# A nanobody against a NifU N-terminal domain

The nanobody covers a surface of the NifU N-terminal domain-containing protein, from the NIF system of FeS cluster assembly, that runs from the start of the chain across a helix to a strand and nearby loops. This surface has a hydrophobic centre, with a lysine on one flank and an arginine on the other.

Target sequence: MYSPEVLDHFQAPRNVGEIADADAIGEVGNPISGNNIKLYLKIDDERITDARFRTFGCAASIAASSKLTEIIIGQTLEDAQQIQNDTVAEALGGLPPTKMHCSAMAADGVHTAVENYRKRQGLS

Starting nanobody: EVQLVESGGGLVQPGGSLTLSCAASGSISGMNILAWYRQAPGKKRELVAGIDSDDSTEYMDSVKGRFTISRDNAKNSVYLQMNSLRAEDTAVYYCTALRYDAETGVTTEYWGQGTLVTVSS

Predicted complex (target, then binder):
């Protein structure tokens, strides 16, 4: 069964939306399941100052994306890159074993966004 | 607006079986969670079984191995197969659906009116 925290983040998700002038975007998807996260970051002085998301998929994916934004706002990019596959799941009070990939997808979303940010800085 | 209508409830002896059905007036393929809740007299409503959009299922501990949730998107229907029924399974059973709108961030809840299951000798 989903924890109360999972249900809360699914039914009342935080930070839903896009950032039109985002400093970094990370998009991660599973073409077989159709689950997808697109994560938008505002970054100032190597620190995440705002995060928004669009997610398609199961309830656990939506809850994980919502919780992820709460975790990463205020973090440095270095700290955000250290988020593990199970970090979001643990912060949600656990996920069923069959849903742990949703926590991993959220972690991959922020890792991808930070990697893309680094590449943009190197290409400019 | 989606309407949910449960059927299949009734009186059954302990050890018996029932199949609950839930017919939706619209498409269920876009629902993030389809679930069955139950409420016995004097008790709070509890989640019995749920099925997520990727067909993964969850059950309360006391019904694991006895109950099976399923759905048929083509028929816009949700089912609960109930086997090895016990007196404590006596309750009104409700079909529910939750739909998340990714553009607005709003989750809409749909509830049926319930169907009574009575397990008694």
């Amino acid at each position: 069964m989903y924890s109360p925290e999972v249900l809360d983040h699914f039914q009342a998700p935080r930070n839903v939306g896009e950032i039109a002038d985002a400093d970094a975007i990370g998009e991660v998807g599973n073409p077989i399941s159709g689950n997808n996260i697109k994560l938008y970051l505002k970054i100032d002085d190597e620190r995440i100052t705002d995060a928004r998301f669009r997610t398609f998929g199961c309830a656990a994916s939506i809850a994980a994306s919502s919780k992820l934004t709460e975790i990463i706002i205020g973090q440095t990019l270095e700290d955000a890159q250290q988020i593990q596959n199970d970090t979001v799941a643990e912060a949600l009070g656990g996920l069923p074993p069959t849903k742990m990939h949703c926590s991993a997808m959220a972690a991959d979303g922020v890792h991808t966004a930070v990697e893309n940010y680094r590449k943009r800085q190197g290409l400019s | 607006e989606v309407q949910l209508v449960e059927s299949g409830g009734g009186l059954v002896q302990p050890g018996g079986s029932l199949t609950l059905s839930c017919a939706a007036s619209g498409s269920i393929s876009g629902m993030n969670i389809l679930a069955w809740y139950r409420q016995a007299p004097g008790k709070k409503r509890e989640l019995v079984a749920g099925i997520d959009s990727d067909d993964s299922t969850e059950y309360m501990d006391s019904v694991k191995g006895r109950f099976t949730i399923s759905r048929d998107n083509a028929k816009n229907s949700v089912y609960l197969q109930m086997n090895s029924l016990r007196a404590e399974d006596t309750a009104v059973y409700y079909c529910t659906a939750l739909r998340y709108d990714a553009e607005t961030g709003v989750t809409t809840e749909y509830w049926g009116q319930g169907t009574l299951v009575t397990v008694s000798s």

All structures here are predicted, and every verdict on binding is computed from them rather than measured. Residues are numbered sequentially along each chain, not by an antibody scheme.

In the starting design, CDR1 and CDR3 gather around the target's helical Phe10, and CDR3 extends to its strand residues Arg54 and Phe56. CDR2 faces the target's Met1, Tyr2 and loop residue Lys99. Each round makes replacements in the baseline, the best nanobody so far, and is compared with it.

Round 1. Asn32 to Arg in CDR1 comes with Tyr100 to Arg in CDR3. Asn32 touches the target's Phe10 and hydrogen-bonds to its Gly57 backbone, while Tyr100 rests against the target's Phe10, Pro13 and Ile62. The pair is predicted to diminish binding greatly and is set aside. No reliable pose emerges, plausibly because both replacements put positive charge against a hydrophobic patch.

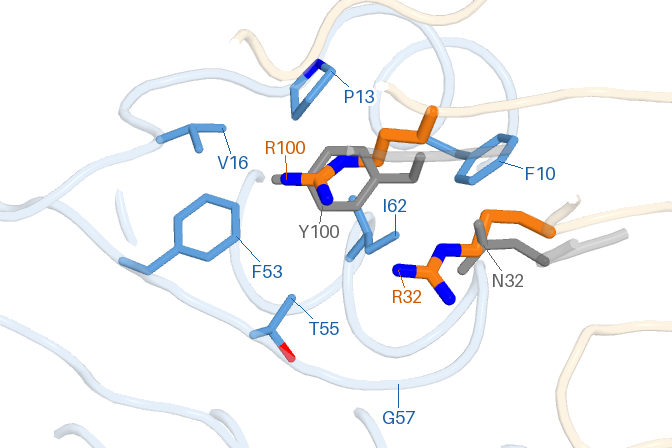
Tyr100 to Arg and Asn32 to Arg near the target's Phe10, Pro13, Gly57 and Ile62, with old side chains gray, new ones orange and target residues blue. Here and below, any dashes link polar atoms that lie close in one sampled model; the text follows the consensus of the predictions, so the two can differ.

Round 2. The replacements are Ser53 to Glu and Tyr59 to Arg in CDR2, and Gly105 to Gln in CDR3. The old residues only graze the target, respectively at Gly57 and Cys58, at Met1, and at Pro13 and Val16. Predicted binding is essentially unchanged, so the baseline stays. Glu53 meets the target's Cys58 and Ala59 backbone, Gln105 reaches its Val16, Arg54 and Gly17 backbone, and Arg59 finds no lasting partner. The binder's Asp52 loses contacts, including those Glu53 takes over, so gains and losses may cancel.

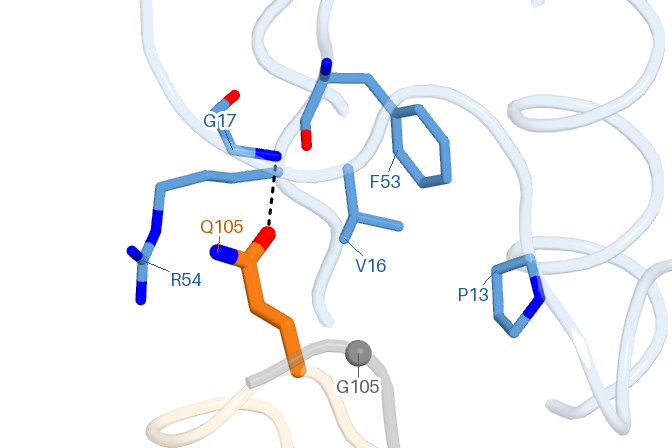
Gly105 to Gln beside the target's Val16, Gly17 and Arg54.

Round 3. Ser56 to Asp alters a CDR2 residue that hydrogen-bonds to the target's Lys99. This replacement is predicted to boost binding and enters the baseline. Asp56 lies against Lys99, forms a salt bridge with it and hydrogen-bonds to the target's Thr98. Added charge complementarity probably explains the gain, which comes despite some lost contacts at the binder's Leu47 and Asp52.

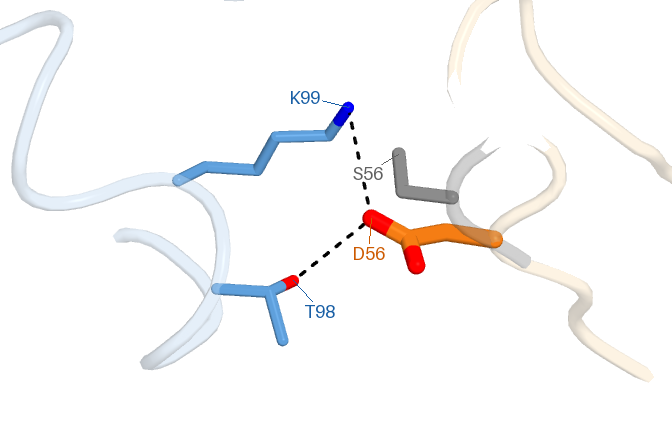
Ser56 to Asp with the target's Thr98 and Lys99.

Round 4. CDR3 receives Gly105 to Arg and Thr107 to Ile. Gly105 skims the target's Pro13 and Val16, whereas Thr107 sits against its Phe10 and Gln11 and hydrogen-bonds to the Phe10 backbone. Binding is predicted to diminish sharply, and neither replacement is kept. The complex cannot be modelled with confidence. Isoleucine lacks threonine's hydroxyl, and arginine may crowd the loop, so either could be responsible.

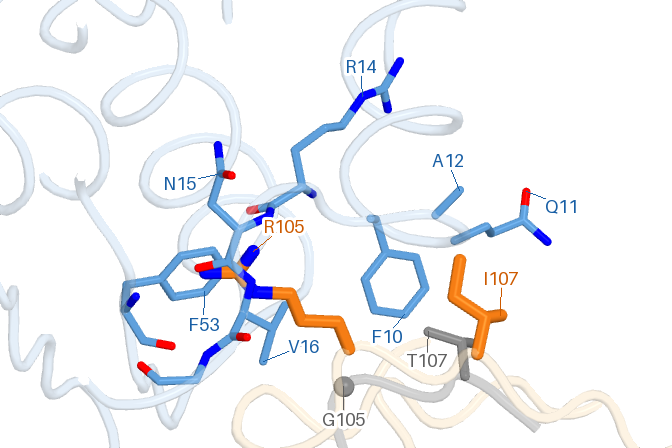
Thr107 to Ile and Gly105 to Arg, laid onto the earlier design's pose, near the target's Phe10, Gln11 and Val16.

Round 5. Ser53 to Val, Asp56 to Leu and Gly105 to Asn are combined. Of the old residues, only Asp56 is closely engaged, with the target's Thr98 and Lys99. The set is predicted to diminish binding substantially and is dropped. Val53 touches the target's Cys58, Leu56 its Tyr2, Pro96 and Lys99, and Asn105 its Val16 and Arg54. These contacts apparently cannot repay the lost salt bridge and the strand contacts surrendered by the binder's Ala102 and Glu103.

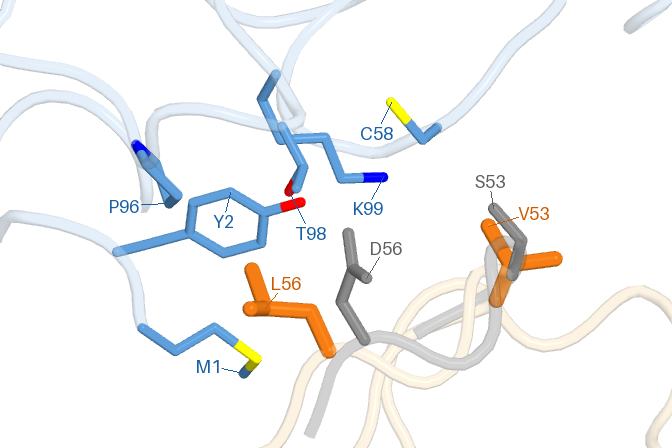
Asp56 to Leu and Ser53 to Val among the target's Tyr2, Cys58, Pro96 and Lys99.

Round 6. Leu98 to Met, Tyr100 to Phe and Ala102 to Pro all fall in CDR3. In the baseline, Leu98 touches the target's Phe10 and Gln11, Tyr100 its Phe10 and Ile62, and Ala102 its Phe56. Predicted binding holds about level, and the baseline stands. Met98 and Pro102 keep the same packing partners, the Pro102 backbone bonds to the target's Arg54, and Phe100 covers its Pro13, Val16 and Ile62. The tyrosine hydroxyl seems dispensable, at least in this combination.

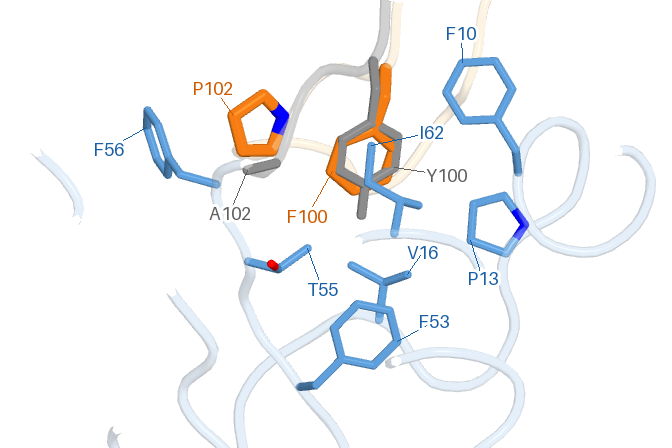
Tyr100 to Phe and Ala102 to Pro near the target's Pro13, Val16, Phe56 and Ile62.

Round 7. Asp56 to Arg changes a partner of the target's Thr98 and Lys99, and Tyr100 to Trp changes the ring lying on its Phe10 and Ile62. Together they are predicted to diminish binding severely, and both are discarded. No dependable pose results. Arginine would be expected to repel Lys99, and the larger ring may fit poorly, but the effects are not separated.

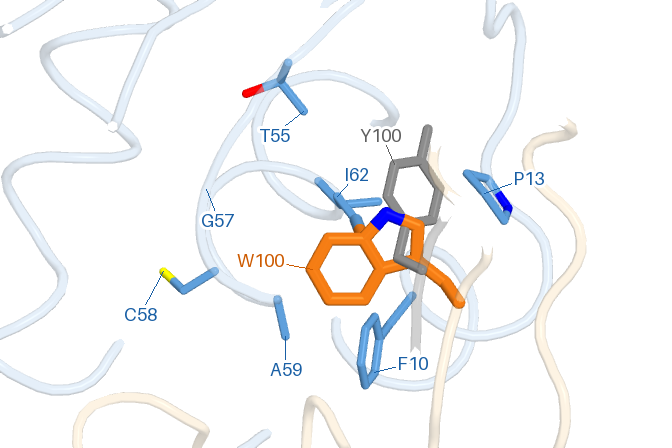
Tyr100 to Trp beside the target's Phe10, Pro13 and Ile62.

Round 8. Asp52 to Gly in CDR2 accompanies Tyr100 to Phe. Asp52 hydrogen-bonds to the target's Tyr2 and forms a salt bridge with its Lys99, while Tyr100 touches its Phe10 and Ile62. The prediction is greatly diminished binding, so the baseline remains. Gly52 makes no persistent contact, whereas Phe100 spreads over the target's Phe10, Pro13, Val16 and Ile62. Since phenylalanine is tolerated in round 6, losing Asp52 is the likelier cause.

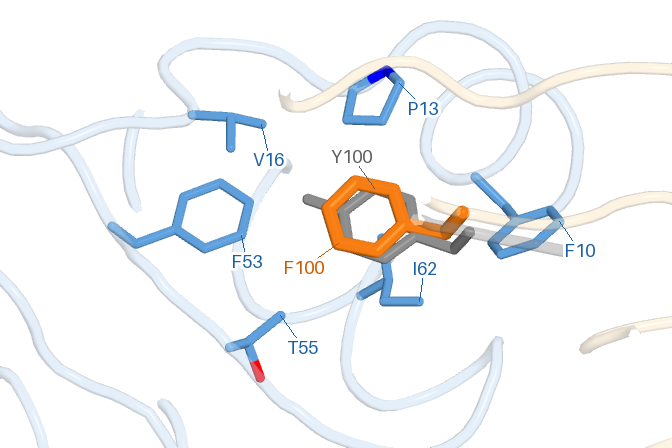
Tyr100 to Phe with the target's Phe10, Pro13, Val16 and Ile62.

Round 9. Asn32 to Ile is paired with Glu103 to Asp in CDR3. Asn32 contacts the target's Phe10 and Gly57, and the Glu103 backbone bonds to its Arg54. The pair is predicted to boost binding, and both are carried forward. Ile32 nestles against the target's Phe10 and Ile62, while Asp103 forms a salt bridge with its Arg54, though close to its like-charged Glu18. The binder's Ser53 gains bonds to the target backbone as Ile33 disengages. Either the new packing or the charge pairing could supply the benefit.

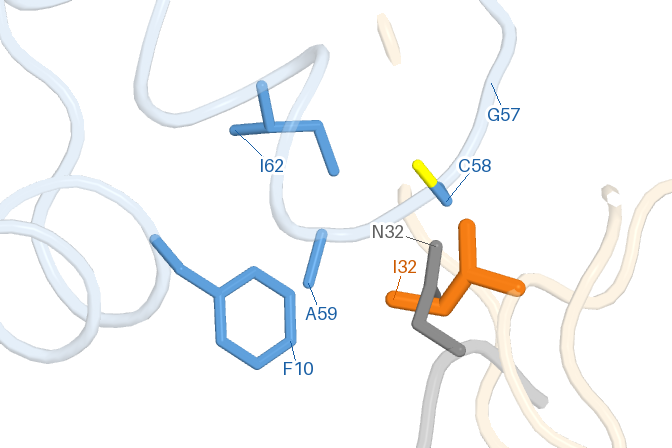
Asn32 to Ile near the target's Phe10, Gly57 and Ile62.

Round 10. Ile32 to Asn comes with Ile33 to Leu, also in CDR1, and Leu98 to Met. Ile32 touches the target's Phe10 and Ile62, Leu98 its Phe10, and Ile33 has no stable partner. This combination is predicted to boost binding strongly and becomes the baseline. Asn32 recovers its bond to the target's Gly57 backbone, all three new residues meet its Phe10, and Met98 also reaches its Gln11. The binder's Glu58 and framework Leu47 gain contacts with the target's Met1, while Ser53 gives up its new bonds. A better joint fit around Phe10 is plausible, as the set containing Met98 in round 6 brings no gain.

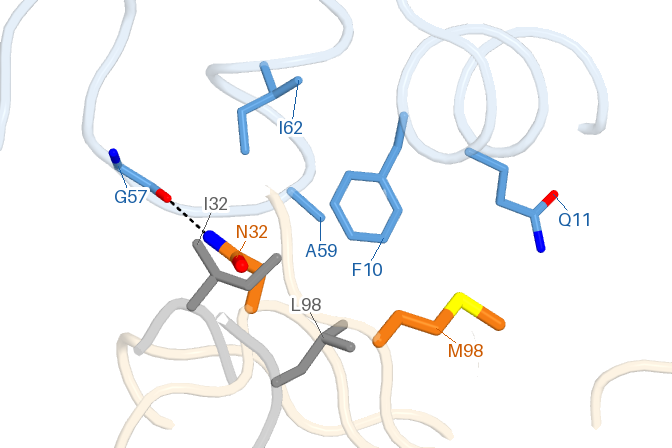
Ile32 to Asn and Leu98 to Met around the target's Phe10, Gln11 and Gly57.

Round 11. The replacements are Ser53 to Lys, Asp56 to Pro and Gly105 to Ile. Asp56 pairs with the target's Lys99, while the other two only brush the surface. They are predicted to diminish binding by a wide margin and are not retained. The nanobody has no convincing placement. Removing an acid and adding a base probably spoils the charge match with Lys99, and proline may also distort CDR2.

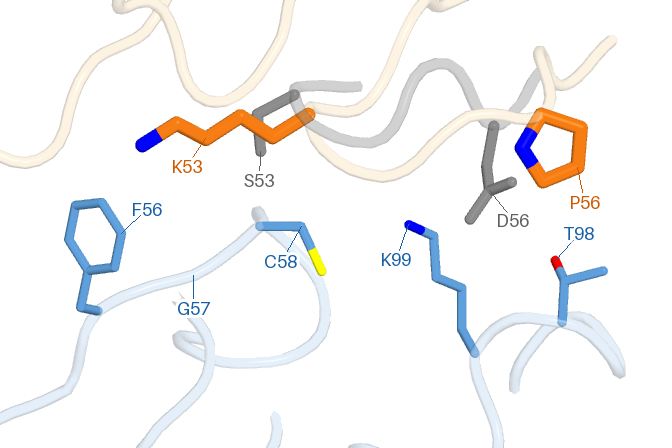
Asp56 to Pro and Ser53 to Lys near the target's Gly57, Cys58 and Lys99.

Round 12. Asp54 to Asn in CDR2 joins Tyr100 to Ile and Gly105 to Ile. Asp54 forms a salt bridge with the target's Lys99, Tyr100 now rests on its Pro13 and Ile62, and Gly105 skims its Pro13 and Val16. Predicted binding diminishes steeply, leaving the baseline in place. With no trustworthy pose to inspect, the lost charge, the lost ring and the added bulk all remain possible causes.

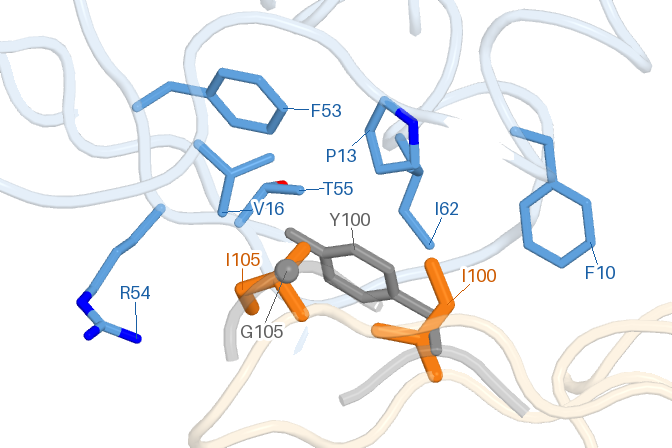
Tyr100 to Ile and Gly105 to Ile beside the target's Pro13, Val16 and Ile62.

Round 13. Asp52 to Gln, Tyr100 to Gly and Thr107 to Phe are made together. Asp52 engages the target's Cys58 and Lys99, Tyr100 its Pro13 and Ile62, and Thr107 its Phe10 and Gln11. The trio is predicted to diminish binding heavily and is left behind. The pose is uncertain, perhaps because the groups supplying a salt bridge, ring packing and a hydrogen bond disappear at once.

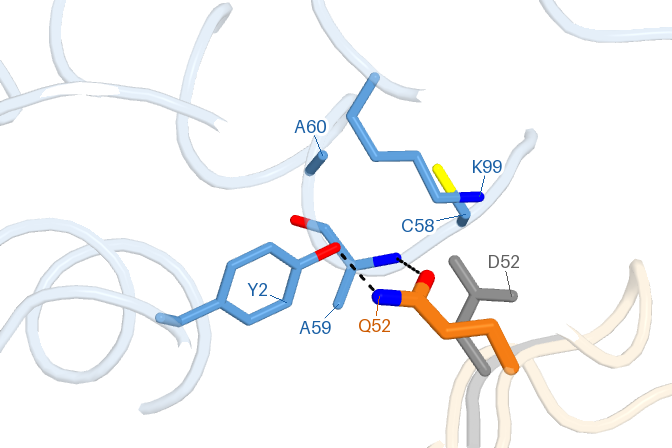
Asp52 to Gln among the target's Tyr2, Cys58 and Lys99.

Round 14. Tyr100 to Ile comes with Asp103 to Gly. Tyr100 lies on the target's Pro13 and Ile62, and the Asp103 backbone bonds to its Arg54. Much diminished binding is predicted, and neither is adopted. No pose is credible enough to show new contacts. Glycine can still make backbone bonds, but its flexibility may loosen a loop that also loses its aromatic ring.

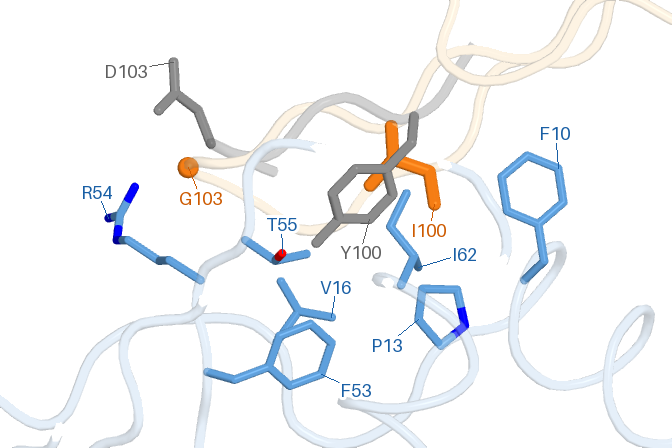
Tyr100 to Ile and Asp103 to Gly near the target's Pro13, Arg54 and Ile62.

Round 15. Asp52 to Glu and Glu58 to His in CDR2 accompany Ala102 to Val. Asp52 contacts the target's Cys58 and Lys99, Glu58 its Met1, Tyr2 and Pro96, and Ala102 its Arg54 and Phe56. The set is predicted to diminish binding greatly, so the baseline is unchanged. Glu52 keeps the salt bridge and Val102 the strand contacts, while His58 loses the bond to the target's Met1 backbone and touches its Lys99. The contacts do not readily explain so large a drop, though less negative charge near Lys99 may contribute.

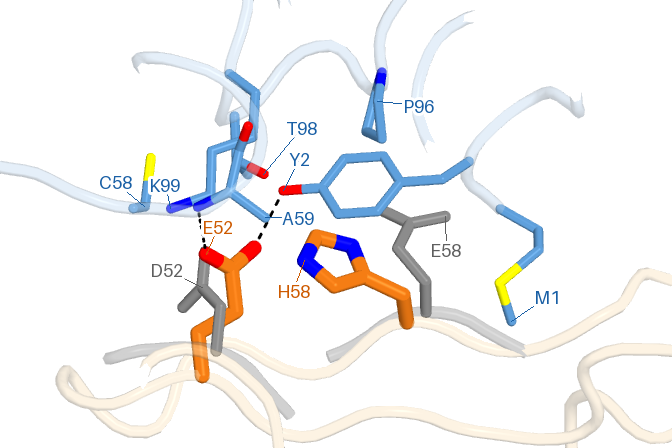
Glu58 to His and Asp52 to Glu with the target's Met1, Tyr2, Pro96 and Lys99.

Round 16. Tyr100 to Val is made alone, replacing the ring that touches the target's Pro13 and Ile62. It is predicted to diminish binding and is not kept. Val100 still reaches both, along with the target's Phe10, but the binder's Ala102 and Asp103 lose their backbone bonds to its partner's Arg54, with which Asp103 forms a salt bridge instead. The ring may therefore help position CDR3 along the strand.

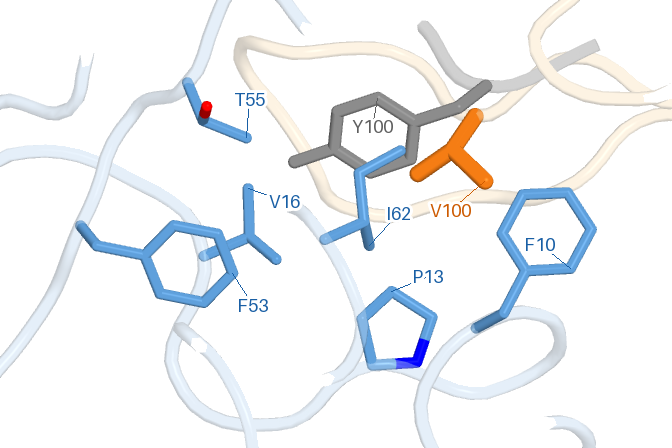
Tyr100 to Val beside the target's Phe10, Pro13 and Ile62.

The best design overall is the round 10 baseline. It differs from the start by Ile33 to Leu, Ser56 to Asp, Leu98 to Met and Glu103 to Asp, which together are predicted to boost binding greatly, and its interface is modelled with confidence.

Final nanobody: EVQLVESGGGLVQPGGSLTLSCAASGSISGMNLLAWYRQAPGKKRELVAGIDSDDDTEYMDSVKGRFTISRDNAKNSVYLQMNSLRAEDTAVYYCTAMRYDADTGVTTEYWGQGTLVTVSS

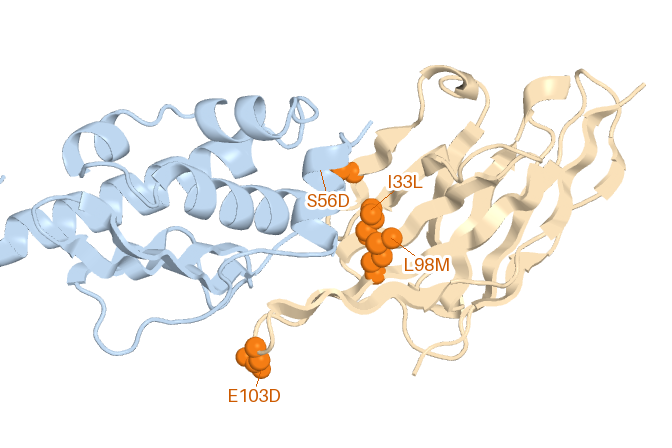
The whole final complex, with the target pale blue, the binder pale orange and side chains that differ from the start as orange spheres.

Against this target, the predictions favor an acidic CDR2, with Asp52, Asp54 and Asp56 surrounding the target's Lys99 and Glu58 holding its N-terminus. Asp56 is the only gain traced to a single replacement. Around the target's Phe10, they favor the combination of hydrophobic Leu33 and Met98 with small polar Asn32 and Thr107, which bond to the target backbone. They also favor tyrosine, or possibly phenylalanine, at binder position 100 over the target's Pro13 and Ile62, with the backbone of binder positions 102 and 103 bonded to the target's Arg54.

The predictions disfavor valine at binder position 100 and, on the less direct evidence of combined replacements, removing CDR2 acids, putting arginine on the hydrophobic centre or giving binder position 107 a bulky hydrophobic side chain. No variant with larger residues at the peripheral binder positions 53 and 105 improves predicted binding, even when it adds contacts.